The target is the plasmid stabilization protein from Alteromonas, possibly one domain of it: MSNLTSYLLSKDAENDIREVVRYTLKNWGEKQVKLYRSALRNQFDKIGTNEVVCKYYSKTLPSVKFTIVKEHFIFYISPPNEKPIIIAVLHKSRDMVRHLSSRSKGTLY
The binder is an antibody Fv, and the starting design has these VH and VL chains: VH: EVQLVESGGGLVQPGGSLRLSCAASGFILELYAIHWVRQSPGKGLEWVARIGTVFDVIRYADSVKGRFTISADTSKNTAYLQMNSLRAEDTAIYYCSREGGSYTEGLAYWGQGTLVTVSS VL: DIQMTQSPILLSASVGDRVTITCRASQDISNLLAWYQQRTNGSPRLLIYSASTLQSGVPSRFSGSRSGTDFTLTISSLQPEDIADYYCQQDFTYLGTFGAGTKVEIK

A model of the two together, with the target as the first chain:
């Protein structure tokens, strides 16, 4: 599945998604996990096919784009001639500057 | 308590196939990444494959790509390693392991291992 | 691919000695390195993650440090139960590469 997607997930983004799933399962149950996972997958696919209306996050991280699903921001970058890379999935209440800045130095592979 | 129990090892001829199982208890498999790590007799540890089940983020060592398939059945809380086209160099103890809360926390839990012997 | 060069391959020391094992990464891996212990006939056991964070339940005589791409596992006072093989592993990429291992034995 991952080899056939139009996008890549960084290790930090995968970890963010697992935290979302843990929280959702604990508070809302398996049905909501399935719905939220589907919503994230649909939005990731749109990022991969360049079908989202994106916004740029900040002047200090000029290559970082984002879109929204439910209560979470999806942050990604689009390297030239490569698949977009999802670098974060963060709840709207999180300190985005701190979390994104630390990840600009992290692994994308 | 977190436990991982491997099974399915055994003696097989070169070119044969085996499926290993990693039965998980004490945690929900879907919430963590599972790894297979092997160790040839008298040798060091070699990472083989990993799966994160939420989006099926799967990776393989080059030595096993195209021959091994990692998968998970979340309804049975069990991960699998399907090993095809086995070679003598695949002879090893195979461990399954779970990451800590995140990938930055290492491989925090390990099973007892299951032996795979590939010999004529 | 990231190579992890671990040294020494074999380390003989006396009880009470300070023991150091090193791993060098072939490229920058941040602090994303873990250390494992494996006793004879046992499964690997996580000692240290994120280069220097001690896993719960691991004796405080174990410590880890980082200088650039060089990582060190230290046992401040070797005990008989520390006879084991030791491995580093990079966590920077999905490919999780291990070092070749260090056998620690008592003279």
């Amino acid at each position: 599945m991952s080899n056939l997607t139009s996008y890549l997930l960084s290790k930090d983004a995968e970890n963010d998604i697992r935290e979302v799933v843990r929280y959702t399962l604990k508070n809302w149950g398996e049905k909501q996990v399935k719905l939220y996972r589907s919503a994230l997958r649909n939005q990731f696919d749109k990022i991969g096919t360049n079908e989202v209306v994106c916004k740029y996050y900040s002047k200090t991280l000029p290559s970082v784009k984002f879109t929204i699903v439910k209560e979470h921001f999806i942050f990604y970058i689009s390297p030239p001639n490569e698949k977009p890379i999802i670098i974060a999935v963060l709840h709207k209440s999180r300190d985005m500057v701190r979390h994104l800045s630390s990840r600009s130095k992290g692994t994308l592979y | 308590e977190v436990q991982l129990v491997e099974s399915g090892g055994g003696l097989v001829q070169p070119g044969g196939s085996l499926r290993l199982s990693c039965a998980a208890s004490g945690f929900i498999l879907e919430l963590y990444a599972i790894h297979w790590v092997r160790q040839s007799p008298g040798k060091g540890l070699e990472w083989v494959a990993r799966i994160g089940t939420v989006f099926d983020v799967i990776r393989y060592a080059d030595s096993v790509k195209g021959r091994f398939t990692i998968s998970a059945d979340t309804s049975k809380n069990t991960a699998y390693l399907q090993m095809n086209s086995l070679r003598a160099e695949d002879t090893a103890i195979y461990y399954c392991s779970r990451e800590g809360g995140s990938y930055t926390e290492g491989l925090a839990y390990w099973g007892q291992g299951t032996l795979v012997t590939v010999s004529s | 691919d990231i190579q992890m060069t671990q040294s020494p391959i074999l380390l003989s020391a006396s009880v009470g000695d300070r023991v150091t094992i090193t791993c060098r990464a072939s490229q920058d891996i941040s602090n994303l390195l873990a250390w494992y212990q494996q006793r004879t006939n046992g499964s690997p056991r996580l000692l240290i993650y994120s280069a220097s964070t001690l896993q719960s339940g691991v004796p405080s005589r174990f410590s880890g440090s980082r200088s650039g791409t060089d990582f060190t596992l230290t046992i401040s006072s070797l005990q008989p139960e520390d006879i084991a093989d030791y491995y580093c592993q990079q966590d920077f990429t999905y490919l999780g590469t291990f070092g070749a291992g260090t056998k620690v034995e008592i003279k």

The site is mostly helical. It mixes acids (D12, E14, D16, E19) with bases (K11, R18, R22, R37, R41) around nonpolar residues such as I17, V21 and F44, and loop residues such as L9, G106 and Y109 line its edge. Residues are numbered sequentially along each chain. Every structure and binding effect described here is predicted; nothing has been measured. The starting design is the first incumbent, and each step is judged against the incumbent of the moment.

The first step is Y to H at position 103 of VH, and its predicted outcome is a loss of binding to the target. Y103 sits in CDR-H3, where it packs against the target's K11 and D12 and hydrogen-bonds to D12. H103 cannot be placed with confidence. A likely reason is that histidine lacks tyrosine's phenol group. The starting design remains the incumbent.

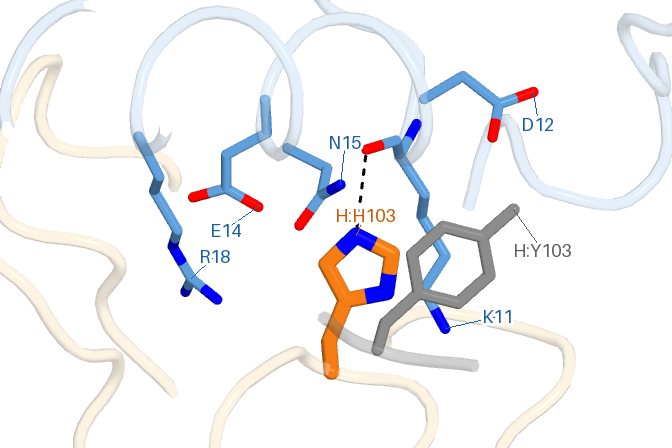
Y to H at position 103 of VH, near target residues K11, D12 and N15, with the old side chain gray, the new one orange and the target blue. In every panel, a dashed line is a polar contact in that particular model; only those that persist from model to model count as bonds in the text.

Once D to N is made at position 91 of VL, the binder is expected to grip the target more tightly than the incumbent does. This CDR-L3 residue hydrogen-bonds to K11 through its backbone, before and after alike. The substitution removes a negative charge and keeps a polar side chain of similar size, but the contacts do not show why that helps. N91 is carried forward.

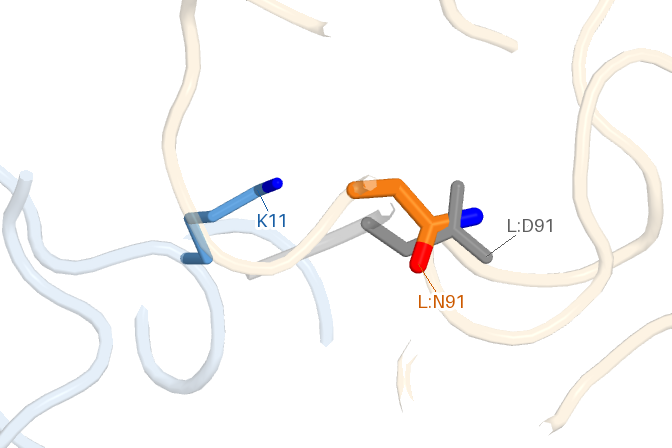
D to N at position 91 of VL, beside target residue K11.

In the variant with F to S at position 92 of VL, recognition of the target is predicted to be poorer. F92, in CDR-L3, packs on the target's G106. S92 only brushes K11, and the neighboring VL Y94 loses its hydrogen bond to the backbone of L9. Serine is probably too small and polar to replace the phenyl ring's packing. F92 stays.

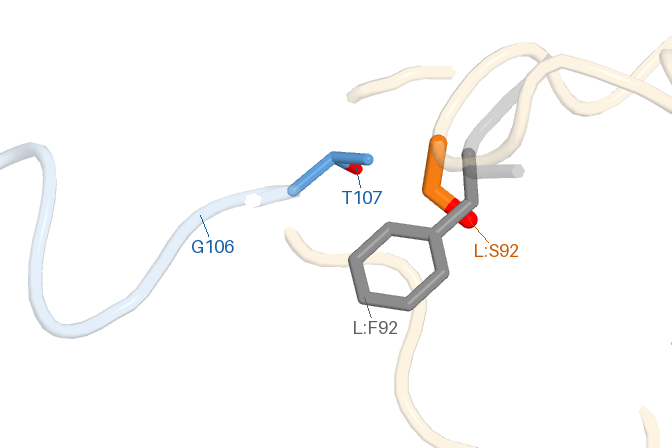
F to S at position 92 of VL, facing target residues G106 and T107.

Carrying V to M at position 57 of VH, the modelled complex with the target appears less stable than the incumbent. V57, in CDR-H2, packs on E14. M57 keeps that contact and adds L9, yet VL Y94 again loses its hydrogen bond to the backbone of L9. The longer side chain may gain its new contact at the expense of that bond. V57 stays.

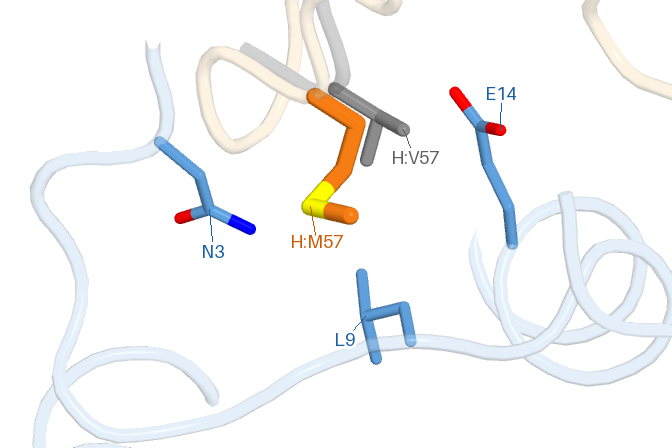
V to M at position 57 of VH, near target residues N3, L9 and E14.

As a result of Y to W at position 32 and Y to K at position 103 of VH, with T to D at position 93 and Y to L at position 94 of VL, predicted affinity drops sharply. In the incumbent, Y32 touches R18 and R22 lightly, Y103 packs on K11 and bonds to D12, T93 bonds to K11 through its backbone, and Y94 packs on K11, L108 and Y109 while bonding to the backbones of L9 and K11. None of the replacements is placed confidently. Leucine at 94 cannot make the side-chain hydrogen bonds, which may contribute, but the loss belongs to the group. None is kept.

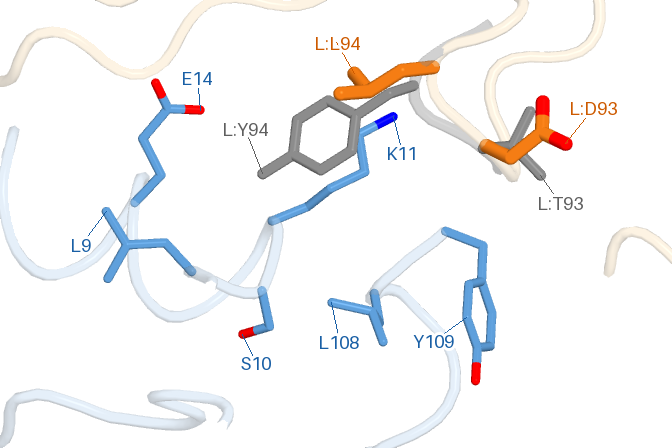
Y to L at position 94 and T to D at position 93 of VL, laid onto the earlier design's pose near target residues L9, K11 and Y109.

The predicted outcome of L to E at position 31, Y to D at position 32, V to H at position 57 and Y to W at position 103, all in VH, is a large loss of binding to the target. L31 had packed on R22 and bonded to it through its backbone; Y32 touched R18 and R22, V57 packed on E14, and Y103 engaged K11 and D12. No new side chain has a reliable position. Putting a charged or polar group at three of these sites may cost nonpolar packing, though the blame cannot be divided. The incumbent is unchanged.

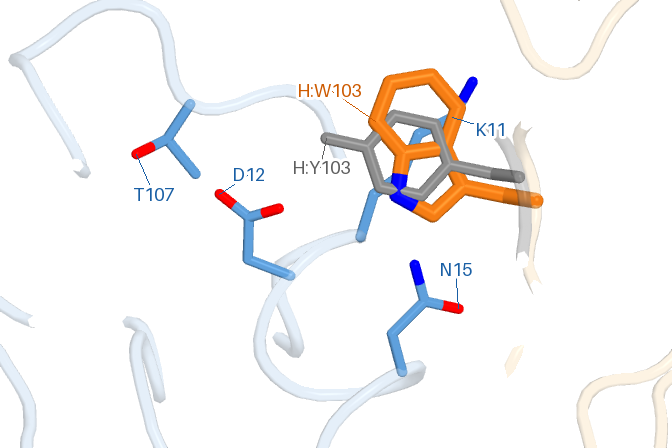
Y to W at position 103 of VH, near target residues K11, D12 and N15.

Once G to D at position 52, T to N at position 53 and R to W at position 59 of VH are made together with Y to I at position 94 of VL, the binder is expected to grip the target far more loosely than the incumbent does. The three CDR-H2 residues make only light contacts, with E14, R37, and L8 and L9 respectively. Y94 makes the larger set described above. Isoleucine has no hydroxyl with which to replace its hydrogen bonds, a plausible part of the loss, but nothing here isolates it. All four substitutions are dropped.

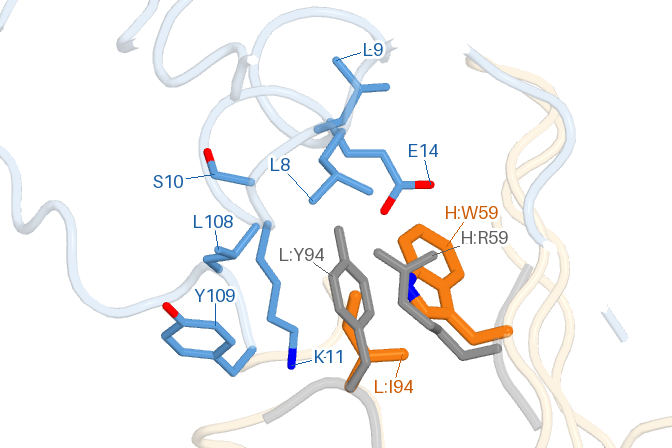
Y to I at position 94 of VL and R to W at position 59 of VH, laid onto the earlier design's pose near target residues L8, L9, K11 and Y109.

In the variant with N to F at position 91 of VL, recognition of the target is predicted to be poorer. The backbone hydrogen bond to K11 survives, so the listed contacts do not account for the result. Phenylalanine is much bulkier than asparagine and nonpolar, which may suit this spot badly. N91 stays.

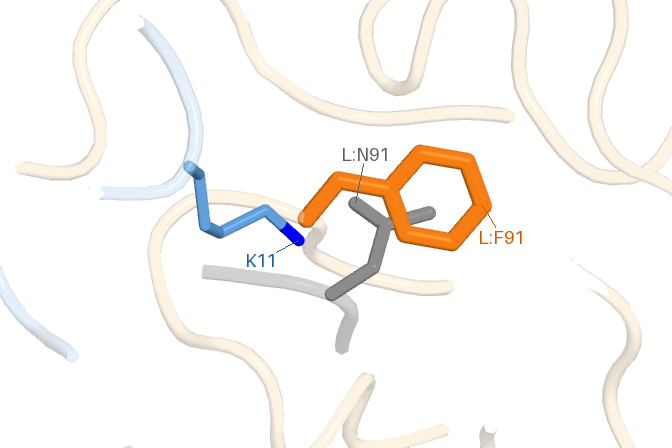
N to F at position 91 of VL, beside target residue K11.

Carrying F to M at position 55 of VH, the modelled complex with the target appears more stable than the incumbent. F55, in CDR-H2, packs on L9, I17, R37, L40, R41 and F44. M55 keeps L9, I17, R41 and F44. Nearby, VH D56 gains a salt bridge with R41, while L31 and G101 lose backbone hydrogen bonds to R22. Methionine stays nonpolar, and the new charge pairing may outweigh what is lost. M55 joins N91 in the incumbent.

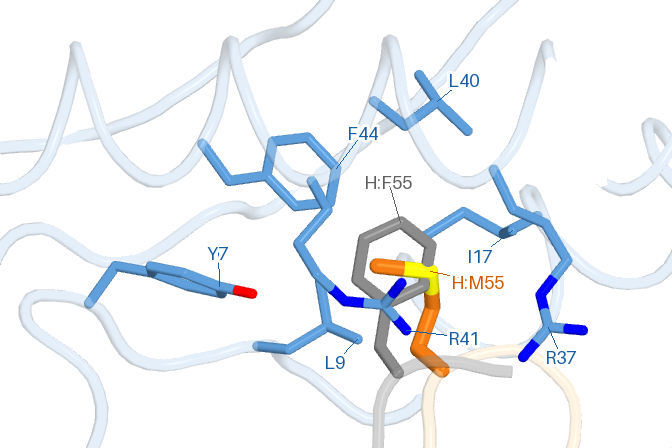
F to M at position 55 of VH, among target residues L9, I17, R41 and F44.

As a result of Y to Q at position 94 of VL, predicted affinity falls steeply. Q94 still packs on K11 and Y109, but the contact with L108 and the hydrogen bonds to L9, K11 and Y109 disappear. Glutamine is polar but has no aromatic ring, so polarity alone seems insufficient here. This substitution was made alone, so the loss is its own. Y94 stays.

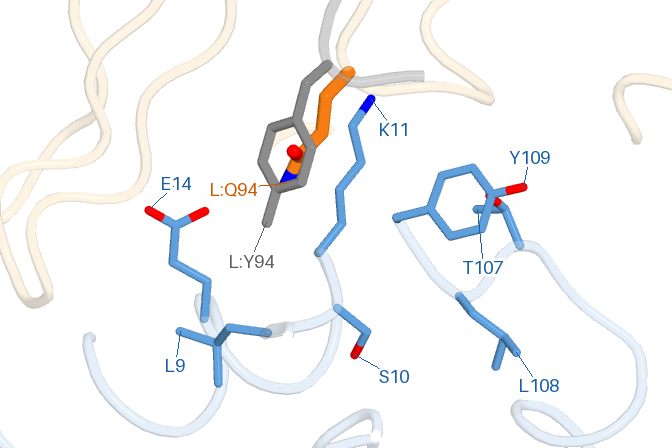
Y to Q at position 94 of VL, near target residues L9, K11, L108 and Y109.

The predicted outcome of L to I at position 32 of VL is no real change in binding to the target. This CDR-L1 residue has no steady contact with the target in either form, and the two side chains are alike in size and polarity. N91 gains a hydrogen bond to K11, with no visible benefit. L32 is retained.

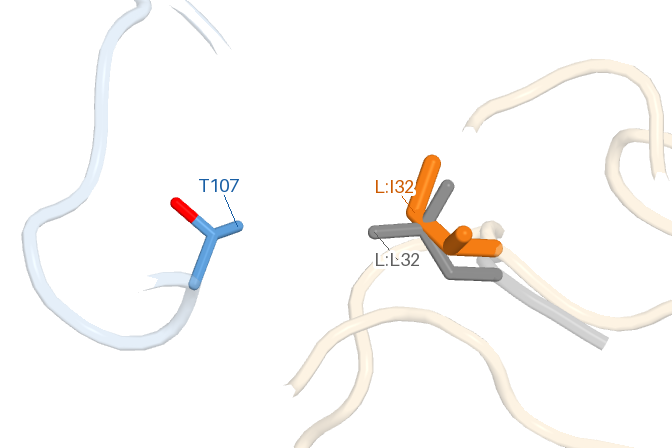
L to I at position 32 of VL, with target residue T107.

Once Y to K is made at position 103 of VH, the binder is expected to grip the target far more loosely than the incumbent does. Y103 packs on K11 and D12 and hydrogen-bonds to D12; K103 only grazes N15 and E19. Acids nearby might seem to invite a lysine, but its charge apparently does not make up for the lost aromatic ring. Y103 stays.

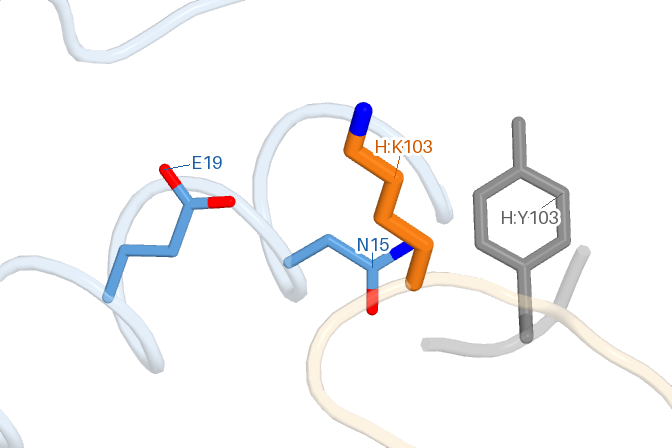
Y to K at position 103 of VH, near target residues N15 and E19.

In the variant with I to P at position 28, V to I at position 54, D to S at position 56 and R to L at position 59, all in VH, recognition of the target is predicted to be much poorer. I28 merely touches L25. V54 packs on I17 and V21 and bonds to R37 through its backbone, D56 forms the salt bridge with R41, and R59 hydrogen-bonds to the backbone of L108. None of the new residues is confidently placed. Serine and leucine cannot carry the charges they replace, a possible cause, but the four effects remain entangled. The incumbent stands.

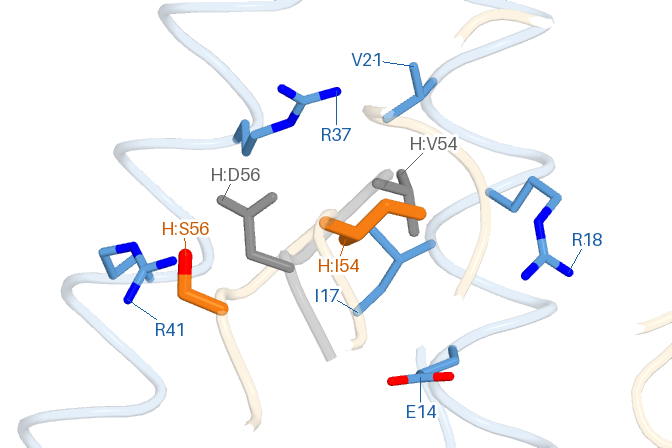
V to I at position 54 and D to S at position 56 of VH, near target residues I17, V21, R37 and R41.

Carrying L to T at position 95 of VL, the modelled complex with the target appears as stable as the incumbent. L95, in CDR-L3, makes only slight contact with Y109, and T95 makes none that lasts. So little contact probably leaves little to lose. L95 is kept.

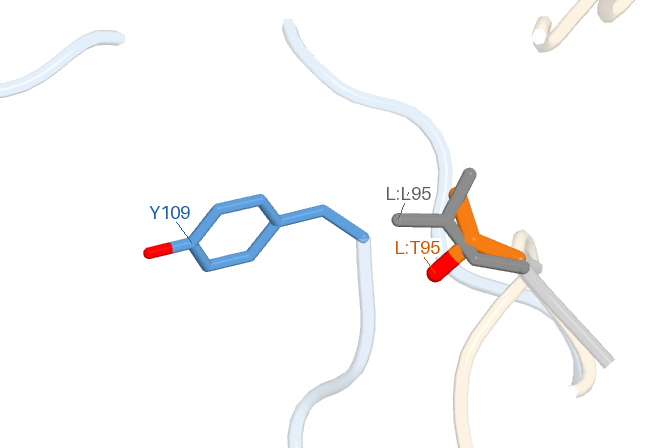
L to T at position 95 of VL, near target residue Y109.

As a result of Y to E at position 103 of VH, predicted affinity decreases greatly. The packing on K11 and D12 and the hydrogen bond to D12 give way to a side chain with no dependable placement. Glutamate brings a negative charge close to D12 and lacks the aromatic ring, so it is a doubly poor match. Y103 stays.

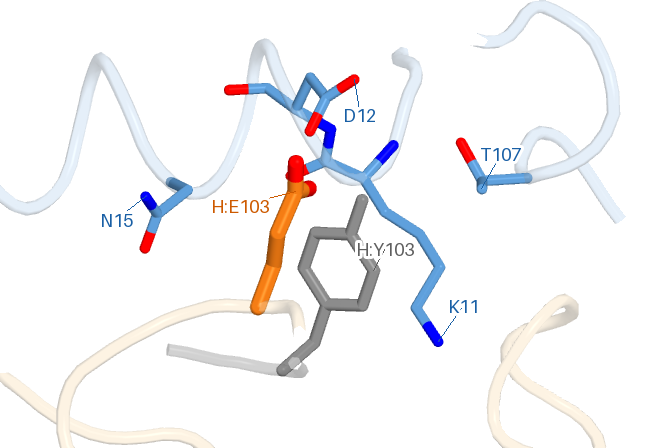
Y to E at position 103 of VH, laid onto the earlier design's pose near target residues K11, D12 and N15.

The predicted outcome of I to L at position 28, E to Q at position 30 and E to Y at position 105 of VH, with G to S at position 96 of VL, is a gain in binding to the target. L28 touches L25 as lightly as I28 did, and position 96 has no steady contact either way. VH E30 gives up its salt bridge with R37, and Q30 hydrogen-bonds to the target's own E30. E105, in CDR-H3, had touched nothing steadily; Y105 packs on K11 and N15 and hydrogen-bonds to D12 and N15. Y103 loses its contacts with K11 and D12, and T93 its backbone bond to K11. The new aromatic, hydrogen-bonding side chain at 105 is the likeliest contributor, but the four were not separated. All are carried forward.

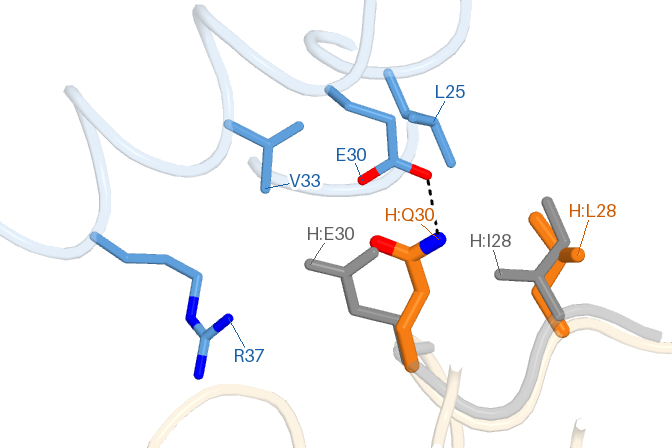
E to Q at position 30 and I to L at position 28 of VH, near target residues L25, E30 and R37.

Once T to V at position 53, R to M at position 59 and S to Q at position 102 of VH are made with L to M at position 95 of VL, the binder is expected to grip the target about as tightly as the incumbent does. Positions 53 and 59 touch the target lightly in both forms, and 95 not steadily in either. S102 packs on N15 and E19 and hydrogen-bonds to R18 and E19, whereas Q102 only skims N15 and E19. Y103 gains packing on D16, while L31, Y32 and V54 each lose a contact. Gains and losses may cancel, but the contacts do not settle it. The incumbent is kept.

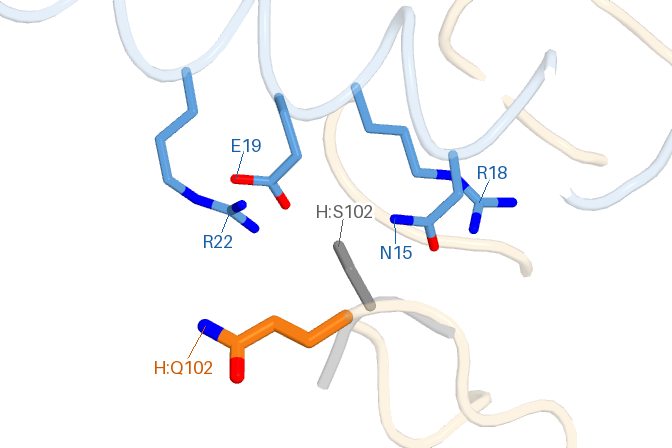
S to Q at position 102 of VH, near target residues N15, R18 and E19.

The best design overall is therefore the incumbent carrying L28, Q30, M55 and Y105 in VH and N91 and S96 in VL. It is predicted to bind far better than the starting design: VH: EVQLVESGGGLVQPGGSLRLSCAASGFLLQLYAIHWVRQSPGKGLEWVARIGTVMDVIRYADSVKGRFTISADTSKNTAYLQMNSLRAEDTAIYYCSREGGSYTYGLAYWGQGTLVTVSS VL: DIQMTQSPILLSASVGDRVTITCRASQDISNLLAWYQQRTNGSPRLLIYSASTLQSGVPSRFSGSRSGTDFTLTISSLQPEDIADYYCQQNFTYLSTFGAGTKVEIK

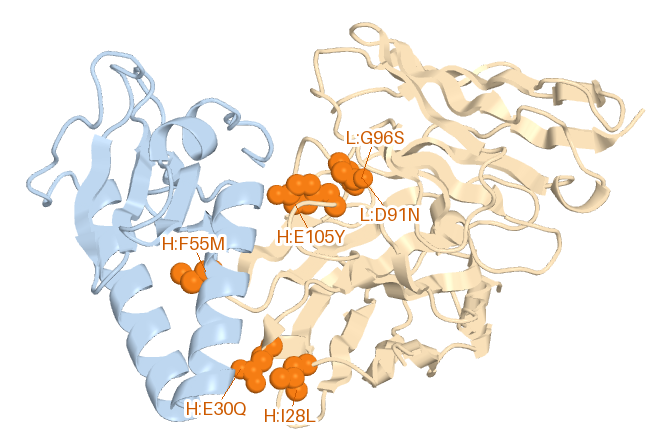
The whole final complex, with the target pale blue, the binder pale orange and the side chains that differ from the start shown as orange spheres.

What the predictions favor on this target is a nonpolar center ringed by aromatic and charged contacts. At VH 55, a flexible nonpolar side chain suits the pocket of L9, I17 and F44; methionine is favored over phenylalanine. Beside it, D56 pairs with R37 and R41, and R50 with E14. The salt bridges look worth keeping, though D56 was changed only within a group and R50 never was.

In CDR-H3, tyrosines are favored. H, K and E each fail alone at 103, and W fails in company. Those tests all precede Y105, which now covers K11 and D12 while Y103 turns to N15 and D16, so the need for Y103 in the final design is untested.

In VL, position 94 wants tyrosine, with both its ring and its hydrogen bonds: Q fails alone, and L and I fail within groups. Position 92 favors an aromatic ring against G106, and 91 a small, uncharged polar residue, since N is predicted to do better than either D or F. VL 32 and 95 tolerate change and offer little to gain.

Best avoided are charged replacements at VH 103, a longer side chain at VH 57, and the loss of tyrosine at VL 94.